# A nanobody against a heavy-metal-associated domain

How can a binder grip a surface that is rich in charge and offers only small nonpolar patches? That is the problem posed by this heavy-metal-associated domain-containing protein from Saliphagus. On the target, acidic Asp9, Glu55, Asp59 and Asp63 share the site with basic Arg23, the nonpolar side chains of Val19 and Val58, and the Ala60–Gly61–Tyr62 stretch where a helix becomes a loop.

Target sequence: MNEYTVRVDGMECQGCERVIRSRLTDLPGVTDVVPDADTGEVRVYGDPTRDRIRETIVDAGYDPST

Starting nanobody: EVQLQASGGGFVQPGGSLRLSCAASGATPKYGHMGWFRQAPGKEREFVSAITLISIVRHYYADSVKGRFTISRDNSKNTVYLQMNSLRAEDTATYYCAWYFGGYDSPEFAYWGQGTQVTVSS

In silico complex, binder last:
């Protein structure tokens, strides 16, 4: 089990954390997702690839900056 | 408060073309998608096309419109366009533009514009 931290630009709105959590939680191998709109960071736990995490964020309409 | 203004609908013969526009005002959309959904009478609203608003540009199309419709955006005007070619009777619907977040074909949080009618008939 791994921990990934990704900075996400645009995660500033009331529903933005929920959208990102929902989309990332659906990825195979993800066990937990902890978004933080105050810092703009999302911690992802489990065995997804970094590329899958980034693609999911892009497809949800946000910029992954790390 | 963002407002979306859709335009460009009309009557056209089969095989014809139309270009829809969706202009945003009141705010500048910077994230998520802008896109088009359509609804014919008695049917569910269905996804047509979307484009990402971030620097990484992705274009999405429903299978029924691939090769016939092209989505594009003009950032200087906060406007998204849908070029519709080779129109068919089954394309007849009210077309709604949206600025939204979530899946490209499954909005979870959206601002909707008023619809514009497209009618394809002999």
């Amino acid at each position: 089990m791994n921990e990934y931290t990704v900075r996400v630009d645009g995660m500033e709105c009331q529903g933005c954390e929920r959208v990102i959590r929902s989309r990332l939680t659906d990825l195979p191998g993800v066990t937990d997702v902890v978004p933080d709109a105050d810092t703009g960071e999302v911690r992802v736990y489990g065995d997804p690839t970094r590329d899958r995490i980034r693609e999911t964020i892009v497809d949800a309409g946000y910029d992954p900056s790390t | 408060e963002v407002q979306l203004q859709a335009s460009g609908g009309g009557f056209v013969q089969p095989g014809g073309s139309l270009r829809l526009s969706c202009a945003a005002s009141g705010a500048t959309p910077k994230y998520g998608h802008m896109g088009w959904f359509r609804q014919a009478p008695g049917k569910e609203r269905e996804f047509v096309s979307a484009i990402t608003l971030i620097s990484i540009v992705r274009h999405y199309y429903a299978d029924s419109v691939k090769g016939r419709f092209t989505i594009s955006r003009d950032n200087s005007k906060n406007t998204v366009y849908l070029q519709m070619n080779s129109l068919r009777a089954e394309d007849t619907a009210t077309y709604y533009c949206a600025w939204y977040f979530g899946g490209y074909d499954s909005p979870e949080f959206a601002y909707w514009g008023q619809g514009t009618q497209v009618t394809v008939s002999s």

All structures and binding outcomes here come from computation, not experiment. Numbering runs sequentially along each chain rather than following an antibody scheme. Each trial makes replacements in the template, the best nanobody so far, and is compared with it. CDR1, CDR2 and CDR3 are the nanobody's binding loops.

## CDR3 and the target's helices

Trial 1. Gly103 in CDR3 only grazes target Arg23. What does Gly103Pro do?

Result: The predicted effect is neutral, so the template stays. Proline packs against Arg23, and binder Ser55 and Gly102 gain backbone hydrogen bonds with target Asp63 and Ala60. These extra contacts bring no clear benefit.

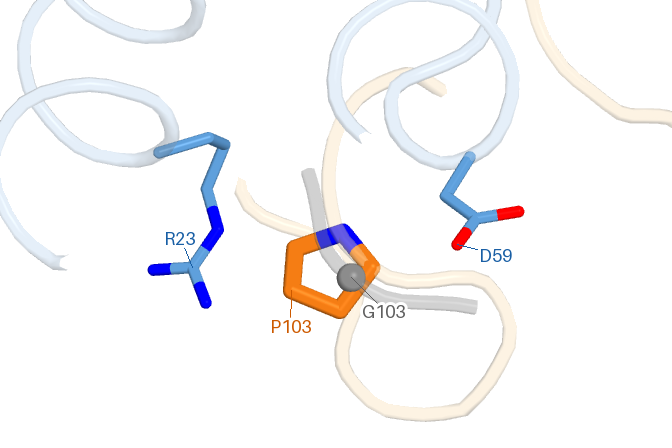
Gly103Pro near target Arg23 and Asp59, with the old side chain gray, the new one orange and target residues blue. Only one of the repeated predictions is pictured each time, with dashes for its possible hydrogen bonds; the text goes by what most predictions agree on, which may be fewer bonds.

Trial 2. Neighboring Gly102 lightly touches target Val19, Asp59 and Ala60. How does Gly102Pro fare?

Result: It ranks about the same and is not kept. Pro102 packs on Ala60 and makes a backbone hydrogen bond to target Arg23, while binder His33 stops packing on Ala60. The gains and loss may cancel.

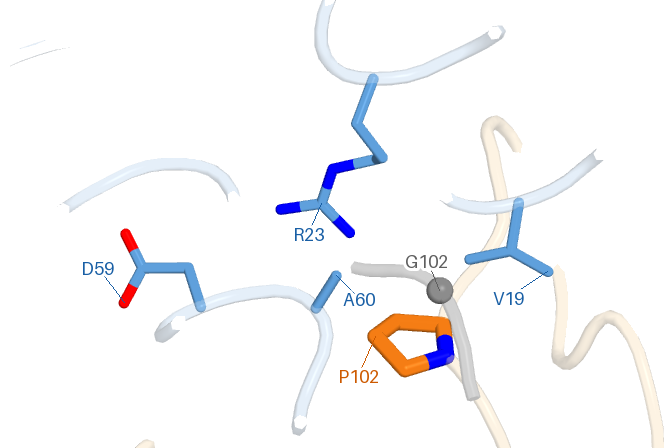
Gly102Pro beside target Val19, Arg23, Asp59 and Ala60.

Trial 3. In CDR3, Phe101 packs on target Tyr62, while Gly103 and Ser106 brush target Arg23. What follows from Phe101Leu, Gly103Glu and Ser106Leu together?

Result: Predicted binding hardly changes, and the template stands. Glu103 forms a salt bridge with Arg23 but lies near the like charge of target Asp26. Leu101 only skims Tyr62, Leu106 finds no steady partner, and binder Tyr31 stops packing on target Asp9. These costs may offset the new attraction.

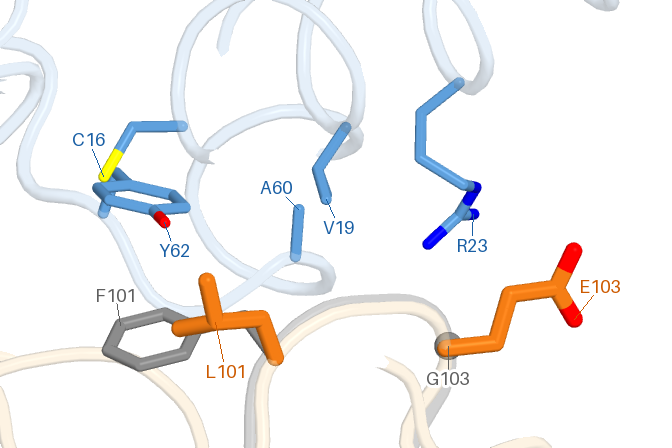
Phe101Leu and Gly103Glu with target Val19, Arg23 and Tyr62.

Trial 4. Arg58 in CDR2 forms salt bridges with target Glu55 and Asp59 and packs on target Val58. What if Arg58Phe accompanies Phe101Gln and Gly102Arg, which alter the contacts at target Tyr62 and Ala60?

Result: The set is predicted to impair binding and is dropped. No reliable pose emerges. Removing a positive charge from an acidic patch is a plausible cause, but the replacements cannot be separated.

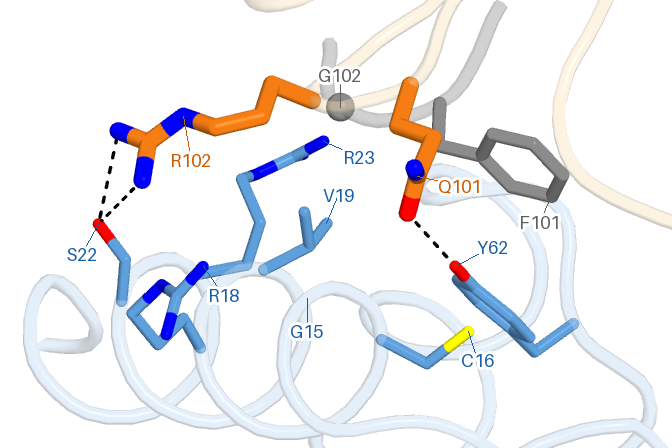
Gly102Arg and Phe101Gln near target Val19, Arg23 and Tyr62.

Trial 5. Tyr104 in CDR3 makes only glancing contact with target Asp59. What is the effect of Tyr104Pro?

Result: This replacement is predicted to stabilize the complex and enters the template. Pro104 packs on Asp59. Its compact ring probably fits better here, and its restricted backbone may help hold the loop in shape.

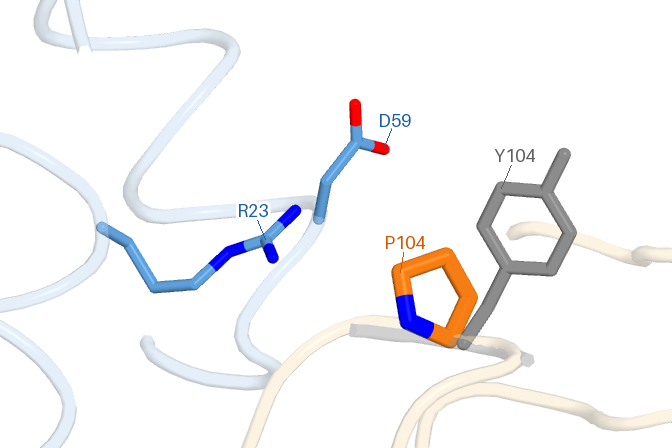
Tyr104Pro near target Arg23 and Asp59.

## CDR1 and CDR3 around target Ala60

Trial 6. In CDR1, Gly32 shares a backbone hydrogen bond with target Gly61, and His33 bonds to the backbone of target Asp59 and packs on Ala60. Glu108 in CDR3 rests on target Val19. How do Gly32Leu, His33Tyr and Glu108Asn fare?

Result: The predicted effect is strongly negative, and none is kept. The binder's placement becomes uncertain. Larger side chains may crowd CDR1's close approach, though no single replacement can be blamed.

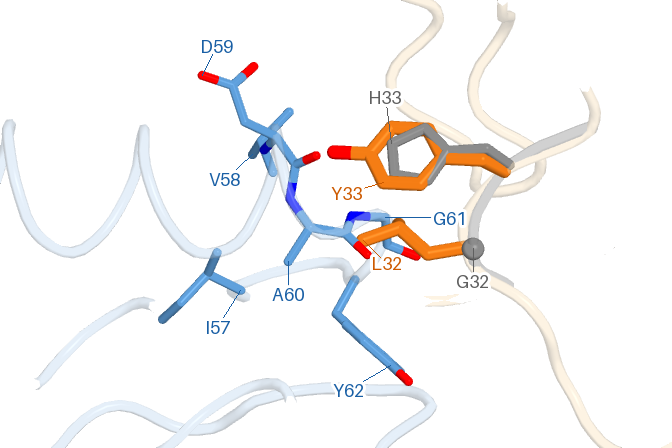
Gly32Leu and His33Tyr, laid onto the earlier design's pose, near target Asp59, Ala60 and Gly61.

Trial 7. What does His33Leu do alone, at the residue that contacts target Asp59 and Ala60?

Result: It is expected to enhance affinity and joins the template. Leu33 touches the target only lightly, and binder Tyr31 loses packing on target Tyr62. However, the backbones of binder Gly102 and Ser106 now hydrogen-bond to target Arg23, and Gly102 also pairs with the backbone of Ala60. The benefit seems indirect: leucine may let CDR3 settle against the target.

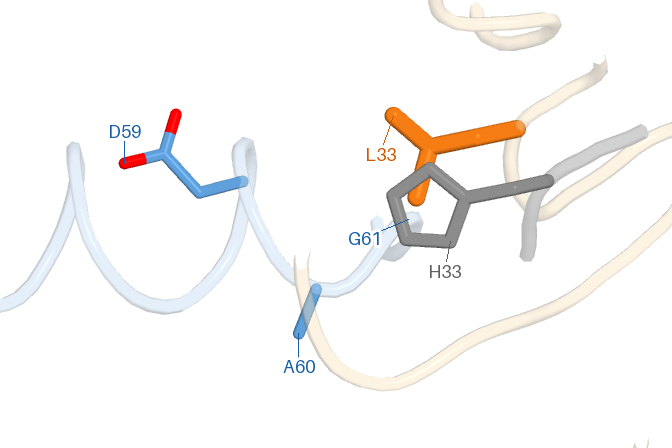
His33Leu beside target Asp59, Ala60 and Gly61.

Trial 8. Gly103 now skims target Arg23, Asp59 and Ala60. What does Gly103Glu do by itself?

Result: The variant ranks worse, so glycine stays. Glu103 again forms a salt bridge with Arg23, but binder Ser106 loses its backbone bond to that arginine. The salt bridge may displace a more useful contact, one absent from the template of trial 3.

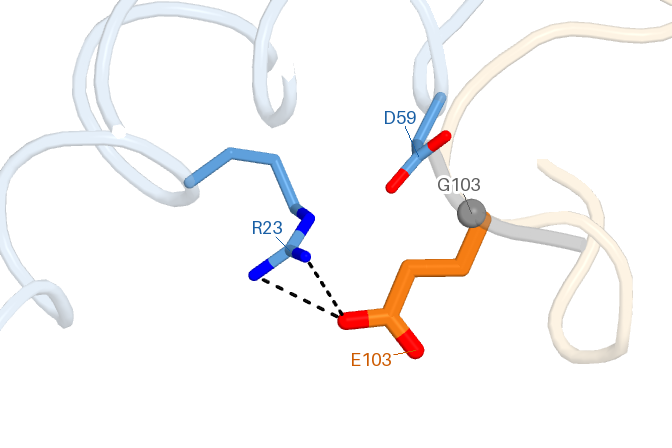
Gly103Glu with target Arg23 and Asp59.

## CDR2 and the patch at target Val58

Trial 9. Ile56 in CDR2 packs on target Val58 and Pro64, Leu33 grazes target Gly61, and Pro104 rests on target Asp59. What happens with Ile56Thr, Leu33His and Pro104Tyr?

Result: They are predicted to destabilize the complex greatly and are discarded. No pose can be trusted. Undoing both earlier gains probably contributes, leaving threonine's own effect unknown.

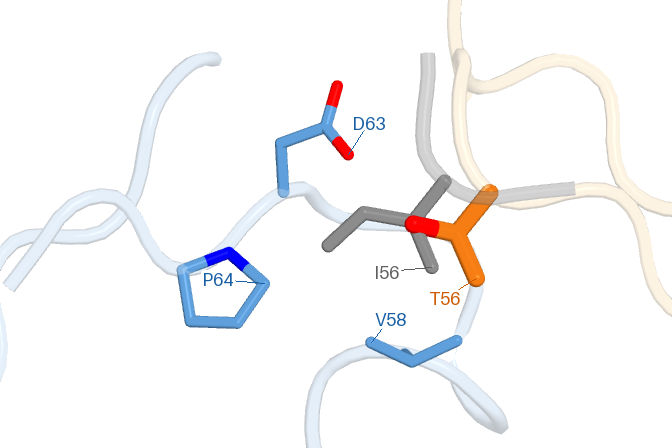
Ile56Thr near target Val58, Asp63 and Pro64.

Trial 10. Thr52 in CDR2 brushes target Val58, Ile56 packs on it, and Gly102 bonds to target Arg23 and Ala60. How do Thr52Val, Ile56Asp and Gly102Lys compare?

Result: The combination is expected to reduce affinity and is set aside. Val52 packs on Val58, Lys102 keeps the backbone bonds and reaches target Val19, and binder Glu108 pairs with target Arg18. But Asp56 has no steady contact, and binder Ile54, Tyr60 and Pro104 lose packing on target Tyr62 or Asp59. Aspartate may be poorly suited to such acidic surroundings.

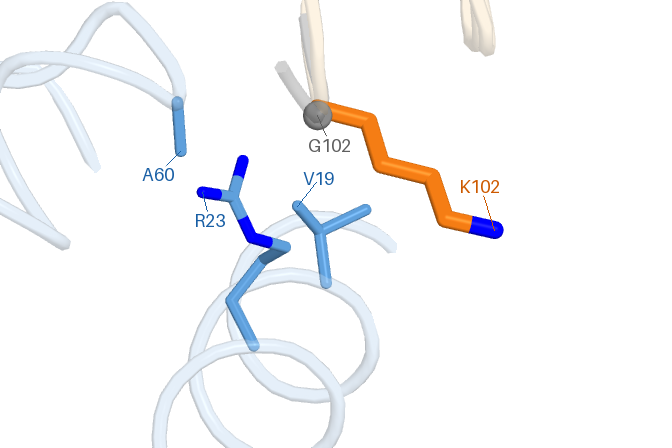
Gly102Lys with target Val19, Arg23 and Ala60.

Trial 11. What if Ile56Phe puts an aromatic ring in place of the isoleucine on target Val58 and Pro64?

Result: Predicted binding is essentially unchanged, and isoleucine stays. Phe56 makes no lasting contact, suggesting that the original packing contributes little.

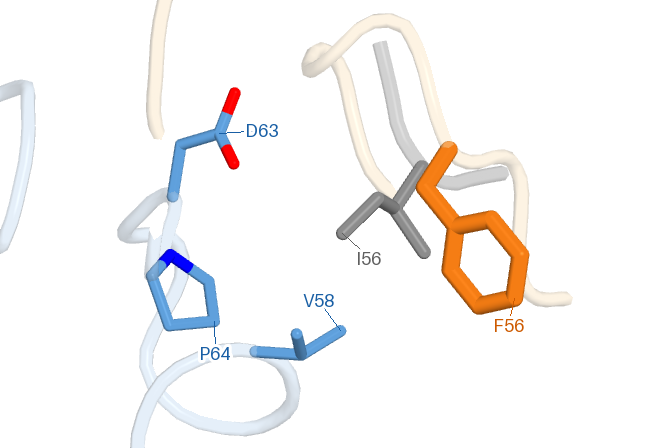
Ile56Phe near target Val58, Asp63 and Pro64.

Trial 12. And what does Ile56Lys do at that same Val58–Pro64 patch of the target?

Result: It too ranks level with the template and is not adopted. Lys56 merely grazes Val58 and forms no salt bridge. This position appears tolerant of quite different side chains.

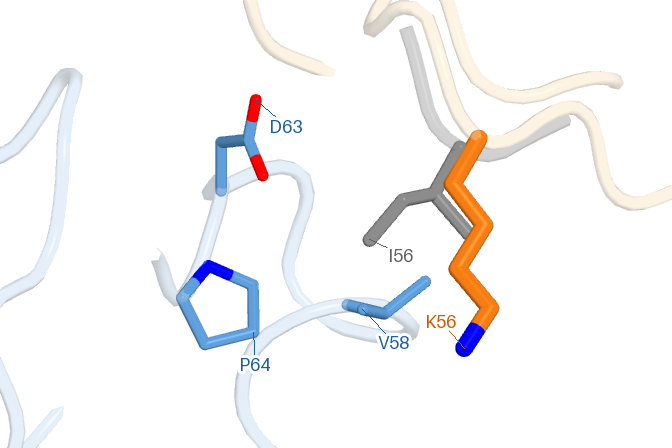
Ile56Lys near target Val58, Asp63 and Pro64.

## CDR1 and the target's loops

Trial 13. Tyr31 in CDR1 packs on target Asp9 and Gly10, while Leu33 and Gly103 lightly touch target Asp59 and Ala60. What comes of Tyr31Phe, Leu33Val and Gly103Ser?

Result: The predicted effect is negative, so the template holds. Phe31 and Val33 preserve their predecessors' contacts. Ser103 packs on target Arg23, and binder Ser106 loses its bond there. The echo of trial 8 suggests interference from position 103, without proving it.

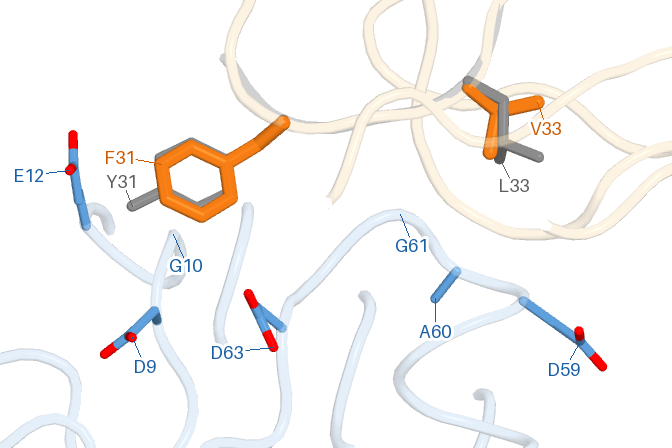
Tyr31Phe and Leu33Val with target Asp9, Gly10, Asp59 and Gly61.

Trial 14. Tyr31 covers target Asp9 and Gly10, Leu33 lies by target Gly61, and Gly102 bonds to target Arg23 and Ala60. How do Tyr31Leu, Leu33Thr and Gly102Phe fare?

Result: This set ranks far worse and is dropped. With no dependable pose, contacts cannot explain the decline. Losing the ring at 31 or adding bulk at 102 could each contribute.

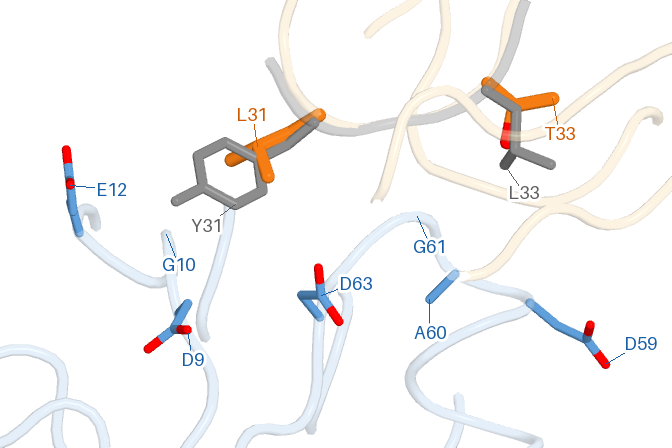
Tyr31Leu and Leu33Thr near target Asp9, Gly10, Asp59 and Gly61.

Trial 15. Tyr31 and Gly32 meet the target loops at Gly10 and Gly61, and Thr52 skims target Val58. What do Tyr31Pro, Gly32Phe and Thr52Ser do?

Result: They are predicted to impair binding severely, and none is retained. The model cannot place the binder with confidence. Proline removes the aromatic surface and may reshape CDR1.

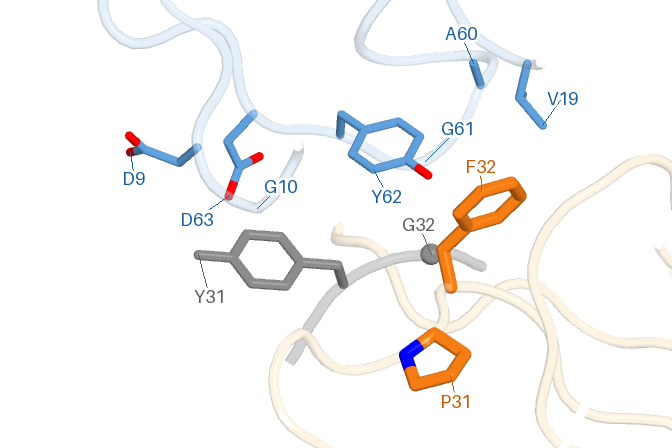
Gly32Phe and Tyr31Pro near target Asp9, Gly10, Gly61 and Tyr62.

Trial 16. Tyr31 packs on target Asp9 and Gly10, Ile54 in CDR2 on target Val58, Tyr62 and Asp63, and Phe101 on Tyr62. What follows from Tyr31Phe, Ile54Gly and Phe101Tyr?

Result: Together they are predicted to improve binding, and all enter the template. Phe31 extends its packing to Asp63, and Tyr101 to target Gly61. Gly54 gives up isoleucine's packing, but binder Ser55 gains a backbone hydrogen bond to Asp63. Less bulk may let CDR2 approach differently, although the credit belongs to the set.

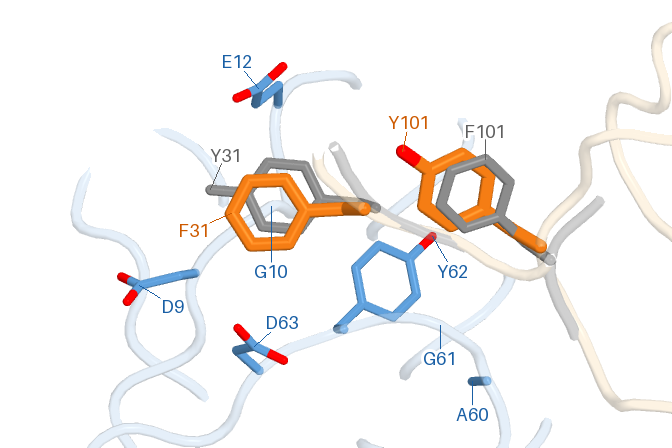
Tyr31Phe and Phe101Tyr with target Asp9, Gly10, Gly61, Tyr62 and Asp63.

Trial 17. Gly32 bonds to target Gly61, Thr52 brushes target Val58, and Gly103 grazes target Arg23. What is the effect of Gly32Phe, Thr52Ser and Gly103Ser?

Result: The variant is predicted to destabilize the complex and is not kept. Phe32 retains the backbone bond and packs on target Tyr62, while both serines make only light contact. Binder Tyr101 gains packing on target Cys16 and Val19, but binder Phe109 loses its hold on target Gly15 and Val19. The new ring may rearrange CDR3 unfavorably.

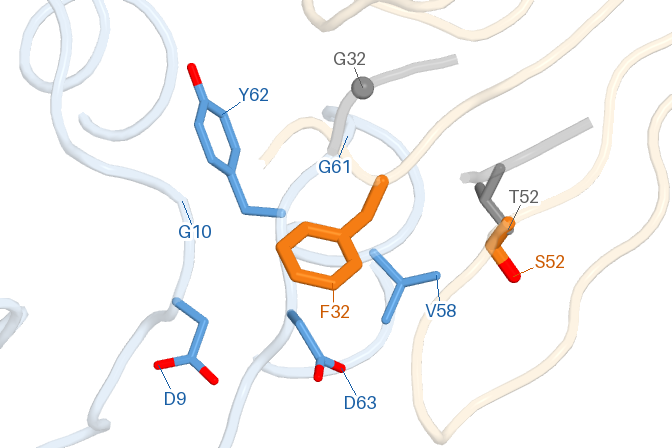
Gly32Phe and Thr52Ser near target Val58, Gly61 and Tyr62.

## The whole interface

The best design comes from trial 16 and carries Tyr31Phe, His33Leu, Ile54Gly, Phe101Tyr and Tyr104Pro. It ranks far better than the start, and its predicted interface is moderately confident.

Final nanobody: EVQLQASGGGFVQPGGSLRLSCAASGATPKFGLMGWFRQAPGKEREFVSAITLGSIVRHYYADSVKGRFTISRDNSKNTVYLQMNSLRAEDTATYYCAWYYGGPDSPEFAYWGQGTQVTVSS

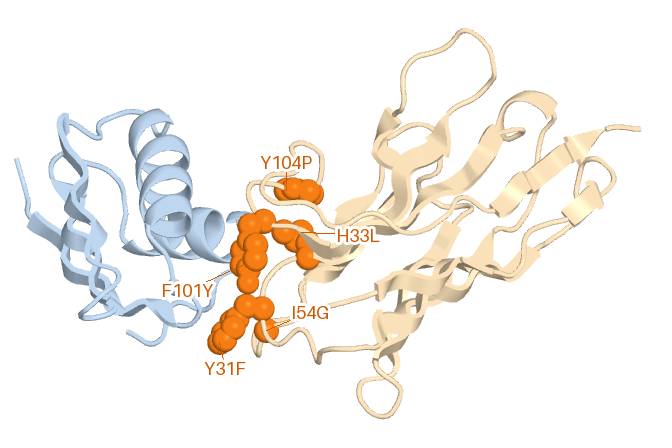
The final complex, with the target pale blue, the binder pale orange and side chains that differ from the start as orange spheres.

## What this target wants

The predictions favor a close fit supported by backbone hydrogen bonds: binder Gly32 to target Gly61, Gly102 to target Ala60 and Arg23, and Ser55 to target Asp63. Leucine at binder position 33 and proline at 104 have the clearest support, since each helps alone.

The favored binder also places aromatic rings at 31, against target Asp9 and Gly10, at 101, against target Tyr62, and at 109, against target Val19. Its Arg58 and Tyr60 offer a positive charge and a hydrogen bond to target Asp59. Glycine at 54 is supported only in combination, while position 56 accepts isoleucine, phenylalanine or lysine.

The predictions argue against glutamate at 103 where it costs a backbone bond to target Arg23. More tentatively, because the evidence comes from combined replacements, they disfavor bulk at 32 or 102, aspartate at 56, and losing the ring at 31 or the charge at 58.